Ranking minibinder variants against a DUF4429 domain

An arginine in a surface loop stands out at this site on the target, a DUF4429 domain-containing protein from Corynebacterium. The site also takes in strands rich in charged residues and a partly hydrophobic helix. The structures and binding effects described here all come from computation, not from experiment.

Target sequence: MTDPQNATQNETVTFNTNLTLAEIENRLSGLENFDVKEKSEGELVVNVGNALKYRFLGVYLTQDFQAPITIDASDNGDGTVTVELHRRGQAGTVISTSKNDQFFATSFQELQTALSG

Starting binder, 66 residues: SIILMKKKLKKFVQKKIKISTAERKALAAKVRANPGDKDKKYDVYFLDDLIKDLYEVEAALTYLLN

This is the structural model for those sequences.
């Protein structure tokens, strides 16, 4: 997932997949608050997750919501797509703790599994 | 009373809309100054989602108070 030097930050995860942009979009479309931000022939940028709960409830009252993550998928032109998962949210407004990091790390792993073909 | 609680919650939501809108405006200006900063661009997208959700809550509270 994230190399050990960056484990406490967990800002971004990058991986490659053989899925097409259309297949990636379809697999993301069932997630909470799915919203396409950019769409072109070679790139797809999608938000998922509950910004309201994350910003104002944090992860201590409940983790029963999708972490707010931006998915940036870029078609490499060779049958593969590079996927970047970006942790979103203002850390200073939500207490940045190991529980927050774990919440996002779990969500990143679930998304990487769902999008790895 | 239930009506007073709904009015207080509506005021709270309106305050959060103002704060988040100002935050988005400041961040969007930084993105315009440096369009290659994807992290800040994606944070603007996050604030767009948050503000949309806040407006939906405000609208629901307005309906319940009328």
């Amino acid at each position: 997932m994230t190399d050990p030097q960056n484990a406490t930050q967990n800002e971004t995860v990058t991986f490659n997949t053989n899925l097409t942009l259309a297949e990636i979009e379809n697999r993301l479309s069932g997630l909470e608050n799915f919203d396409v931000k950019e769409k072109s022939e070679g790139e797809l940028v999608v938000n998922v997750g509950n910004a309201l709960k994350y910003r104002f409830l944090g992860v201590y009252l409940t983790q029963d919501f999708q972490a707010p993550i931006t998915i940036d998928a870029s078609d490499n032109g060779d049958g593969t797509v590079t996927v970047e998962l970006h942790r979103r949210g203002q850390a200073g407004t939500v207490i940045s703790t190991s529980k927050n990091d774990q919440f996002f790390a779990t969500s990143f792993q679930e998304l990487q599994t769902a999008l790895s073909g | 009373s239930i009506i007073l609680m709904k009015k207080k919650l509506k005021k709270f939501v309106q305050k959060k809309i103002k704060i988040s809108t100002a935050e988005r405006k400041a961040l969007a200006a930084k993105v315009r100054a440096n369009p290659g900063d994807k992290d800040k661009k994606y944070d603007v997208y996050f604030l767009d989602d948050l503000i949309k959700d806040l407006y939906e809550v405000e609208a629901a509270l307005t309906y319940l108070l009328n």

That arginine is target R88, and the binder's second helix meets it with acidic and aromatic side chains. The first helix reaches target R55 and F56. Every mutation is in the binder, and each variant is compared with the reference, the best design so far, initially the starting binder.

What does D39E do in the second helix?

Result: The ranking is about the same, and D39 stays. Glutamate keeps the salt bridge and backbone hydrogen bond to target R88 and adds a hydrogen bond to target H86, with no clear predicted benefit.

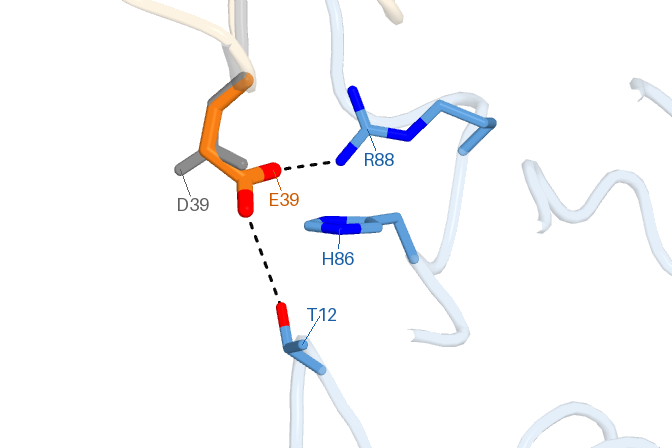
D39E beside target T12, H86 and R88, with the old side chain gray, the new one orange and target residues blue. Each close-up shows one of several predicted models, with close polar atoms joined by dashes; the text goes by what most predictions agree on, which may be fewer bonds.

How does D43Q+D49E fare?

Result: It ranks worse. In the reference, D43 forms a salt bridge with target R88, while D49 pairs with target K37 and hydrogen bonds to target N47. The variant cannot be placed reliably. Losing the charge at 43 or lengthening an acid near target D35 could be responsible.

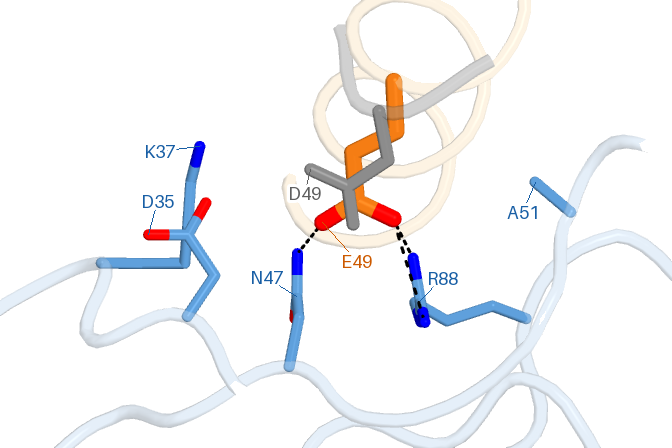
D49E with target D35, K37, N47 and R88.

What follows from K38V+Y42H?

Result: The pair is expected to hurt. K38 normally bridges target D72 and E84, and Y42 lies against target V45, T70, H86 and R88 while hydrogen bonding to target D72. Valine has no charge and histidine a smaller ring, but with the new geometry uncertain, neither can be singled out.

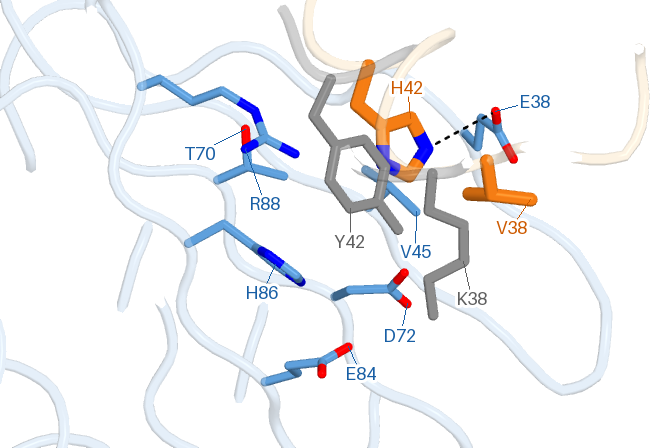
K38V+Y42H with target V45, T70, D72, E84 and H86.

What about K16L+E23D, in the first helix?

Result: This variant ranks lower. K16 had rested on target F56, and E23 had formed a salt bridge with target R55. The shorter aspartate may struggle to reach that arginine, though there is no dependable structure to check, and leucine may contribute too.

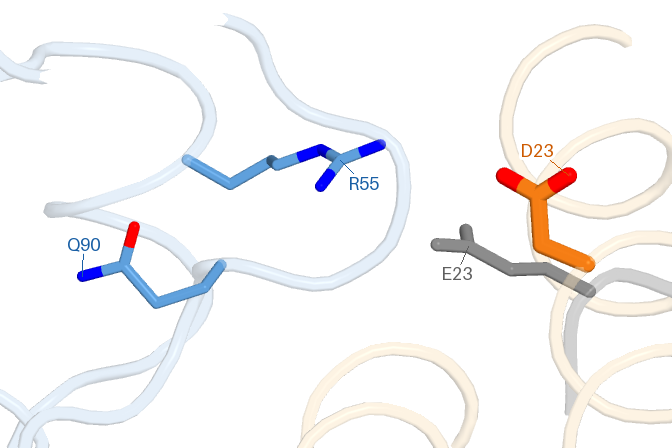
E23D with target R55 and Q90.

How does Y42D+Y45H compare?

Result: It ranks far worse, and its placement is unclear. Y45 ordinarily lies against target K37 and E38, hydrogen bonding to the latter. Replacing both tyrosines with smaller polar residues probably leaves the target's strands poorly covered.

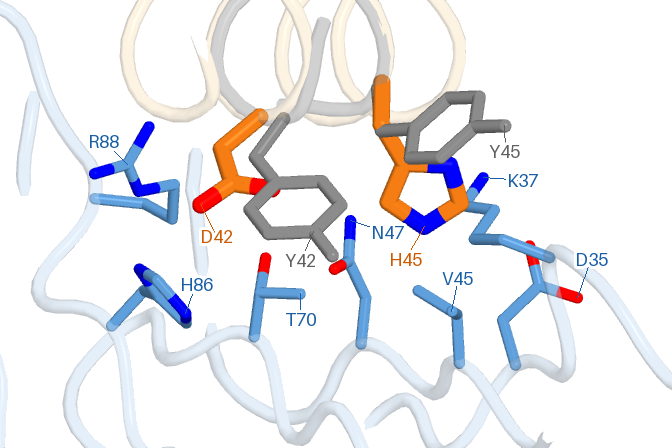
Y42D+Y45H overlaid on the reference pose, with target K37, V45, T70, H86 and R88.

What happens with D49Y?

Result: It is expected to hurt greatly. D49 sits near the like charge of target D35, but it also engages target K37 and N47. Tyrosine gives up the salt bridge and may be too bulky here, an inference without a trustworthy model of the complex.

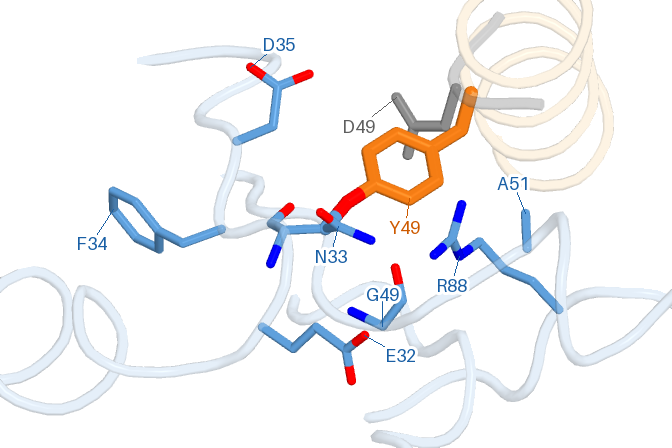
D49Y with target N33, D35, A51 and R88.

What does Y42D do alone?

Result: It ranks far lower, with no clear binding arrangement, so this mutation needs no partner to cause a large drop. Aspartate removes the ring and would put a negative charge near target D72, plausibly turning a hydrogen bond into repulsion.

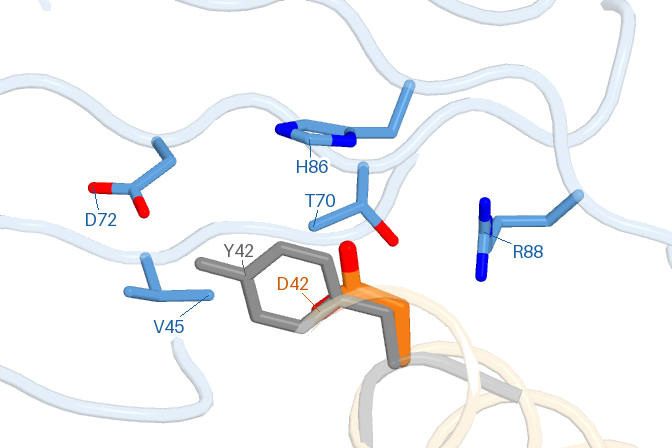
Y42D overlaid on the reference pose, with target T70, D72, H86 and R88.

Where does F46V rank?

Result: Far lower than the reference. F46 nestles among target A51, P68, R88 and G89, where helix and loops meet. The variant's contacts are uncertain, but valine is probably too short to fill that space.

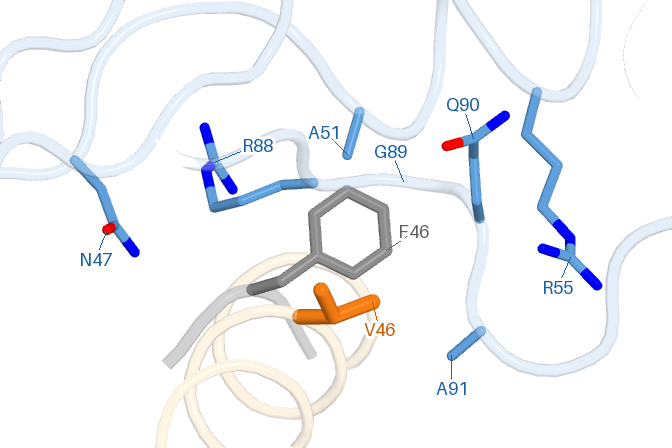
F46V with target A51, R55, R88 and G89.

What is the effect of Y42R?

Result: It ranks far worse. Arginine could in principle pair with target D72, the tyrosine's hydrogen bond partner, yet no convincing complex emerges. Its positive charge may be unwelcome beside target R88.

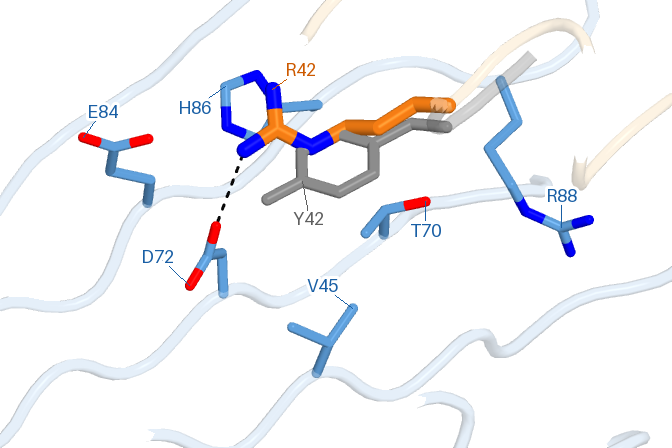
Y42R with target D72, E84, H86 and R88.

How does F46W+D49I turn out?

Result: The combination is expected to hurt considerably, and its geometry is unresolved. Tryptophan may overfill the phenylalanine's space by target P68, while isoleucine cannot make the aspartate's polar contacts with target K37 and N47. Either could account for the drop.

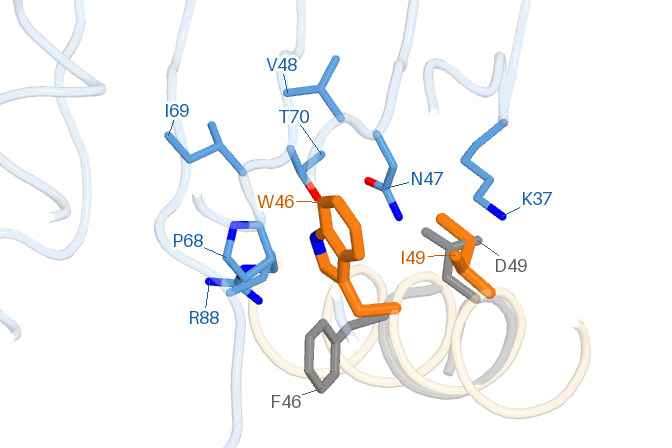
F46W+D49I overlaid on the reference pose, with target K37, N47, P68 and R88.

What comes of K16Y?

Result: It ranks about level, so K16 remains. Tyrosine touches target F56, as lysine does, and adds a hydrogen bond to target R55. Such a bond may gain little when water can satisfy the same groups.

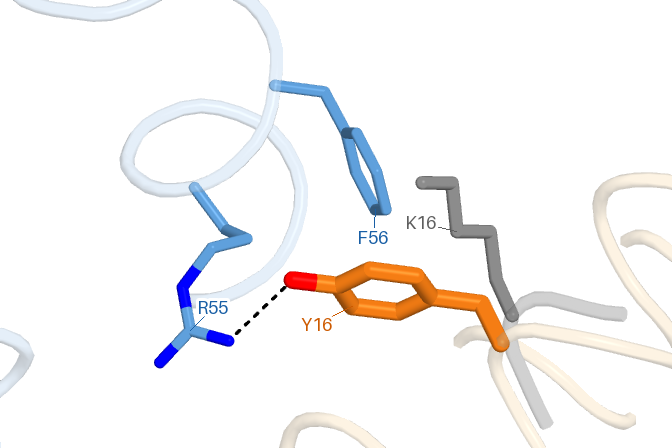
K16Y with target R55 and F56.

What about Y45D+F46P?

Result: This variant ranks far lower and has no reliable placement. The rings that lay against target K37 and P68 are both gone. Aspartate may also repel target E38, and proline tends to disrupt a helix.

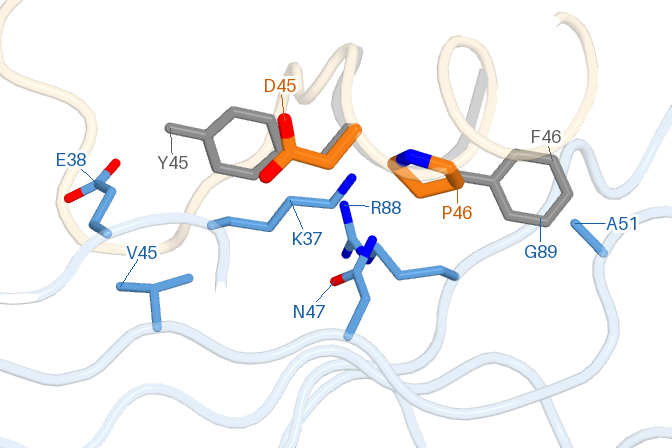
Y45D+F46P overlaid on the reference pose, with target K37, E38, A51 and R88.

How does F46L fare?

Result: It ranks far worse, leaving the new contacts uncertain. Leucine is hydrophobic and suits helices, yet it falls as valine does. Together they suggest that the space by target P68, R88 and G89 needs the reach or flat shape of phenylalanine.

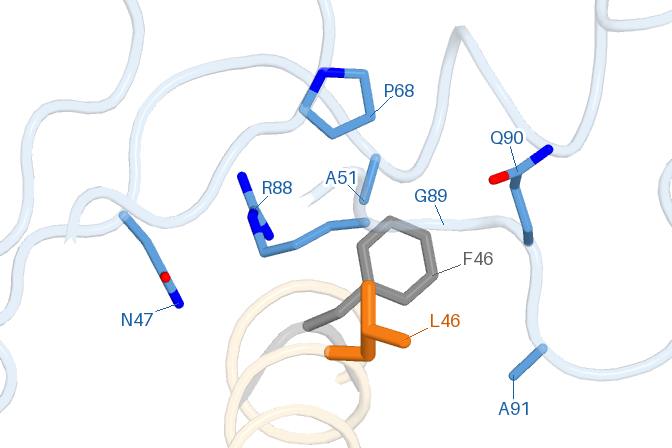
F46L with target A51, P68, R88 and G89.

What happens with Y45W?

Result: It ranks far better and becomes the reference. Tryptophan stays against target K37, gives up the tyrosine's contacts with target E38 and reaches target V45. Its broader ring probably covers this nonpolar part of the strands more effectively.

Other contacts shift too. D39 gains a hydrogen bond to target H86, while D43 settles against target R88 and hydrogen bonds to the backbone of target G89. Y42 loses target V45, and D49 loses its bonds to target K37 and N47, so the predicted gain may reflect a wider adjustment.

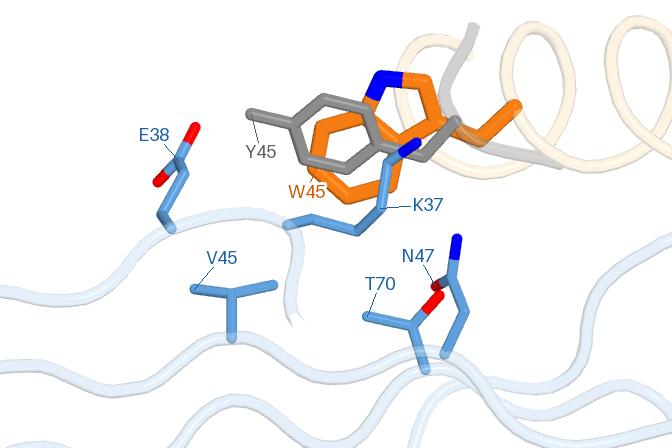
Y45W with target K37, E38 and V45.

With W45 in place, what does K16Q do?

Result: It is expected to help and is carried forward. Glutamine leans on target F56 just as lysine did, so the contacts do not explain the improvement.

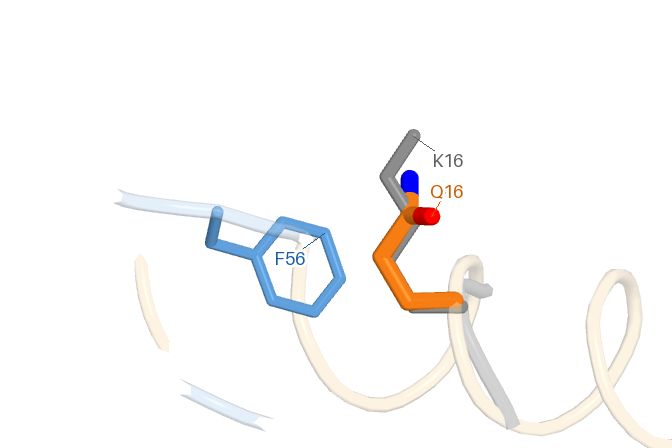
K16Q with target F56.

How does Q16M+Y42F compare?

Result: It ranks far worse, without a dependable structure. Phenylalanine lacks the hydroxyl that bonds to target D72, and methionine replaces the polar side chain on target F56. Neither mutation is tested alone, so the cause stays open.

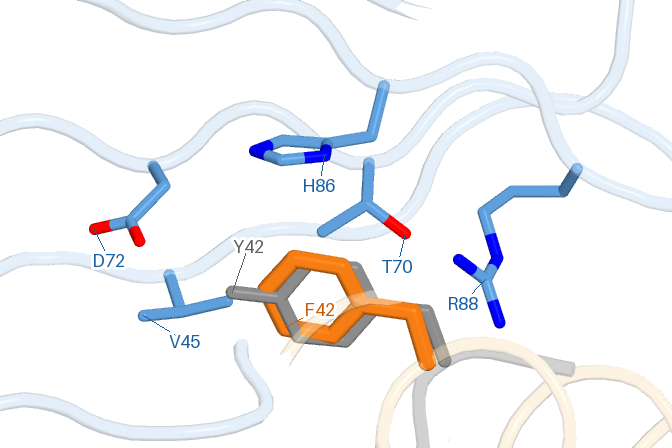
Y42F with target T70, D72, H86 and R88.

Where does Y42V rank?

Result: About the same as the reference, which keeps Y42. Valine still touches target T70, H86 and R88 but makes no hydrogen bond to target D72. Meanwhile K38 comes against target H86, and D39 loses its hydrogen bond there. In this background, then, neither ring nor hydroxyl is essential, which cautions against blaming the previous result on the hydroxyl alone.

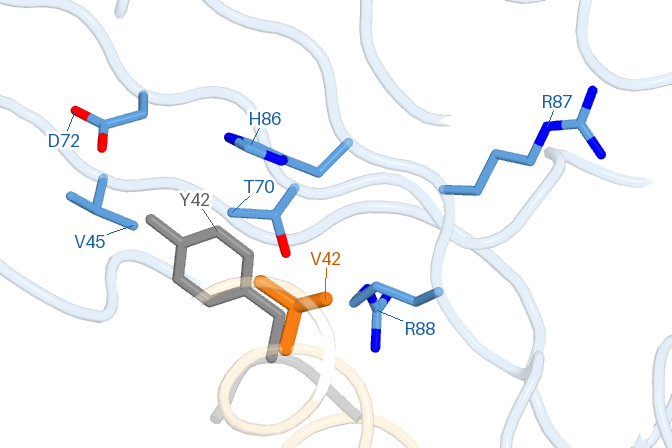
Y42V with target T70, D72, H86 and R88.

What follows from D39H+D53Q?

Result: The pair ranks higher, and both mutations are kept. D39 had hydrogen bonded to target H86 while lying near the like charge of target E11. Histidine removes that charge, rests on target H86 and hydrogen bonds to target E84.

Q53 keeps the aspartate's contact with target L52 and adds hydrogen bonds to target N50 and the backbone of target A51 and L52, as suits a longer side chain that can both donate and accept. Elsewhere, D43 loses its packing on target R88 and a bond to the backbone of target Q90. The credit cannot be divided between the mutations.

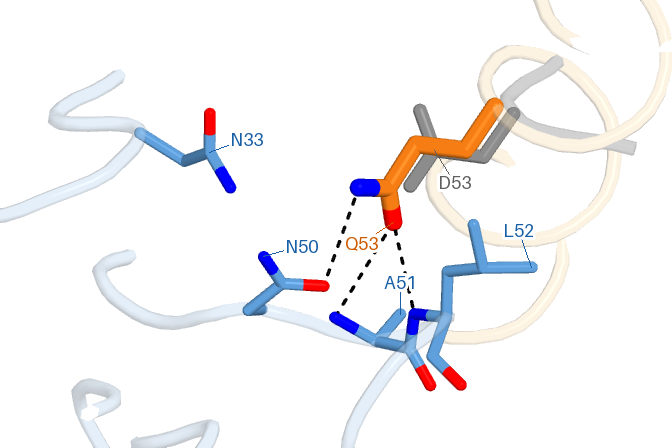
D53Q with target N50, A51 and L52.

The best design overall carries K16Q+D39H+Y45W+D53Q. It ranks far better than the start, and its interface is predicted with confidence.

Final sequence: SIILMKKKLKKFVQKQIKISTAERKALAAKVRANPGDKHKKYDVWFLDDLIKQLYEVEAALTYLLN

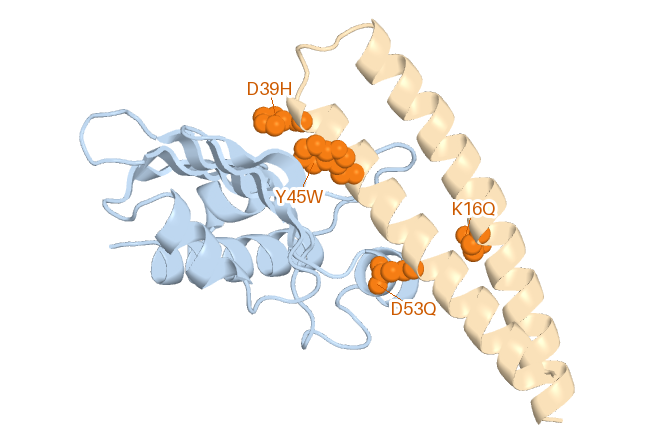
The final complex, with the target pale blue, the binder pale orange and side chains that differ from the start as orange spheres.

What does this target want from a binder? The predictions favor a helix with tryptophan at 45, against target K37 and V45, and phenylalanine at 46, between the target's helix and its R88 loop. Binder F12, L50 and L54 cover the hydrophobic patch around target L52 and F56, though none is varied here. Position 42 takes tyrosine, or valine in the background with W45 and Q16.

Around this core, the predictions favor glutamine at 16 and the combination of histidine at 39 with glutamine at 53. They also support keeping binder E23, K38 and D43, although these are changed only in pairs, and aspartate at 49, which in the final model forms a salt bridge with target R88. They argue against aspartate or arginine at 42, smaller aliphatic residues at 46 and tyrosine at 49.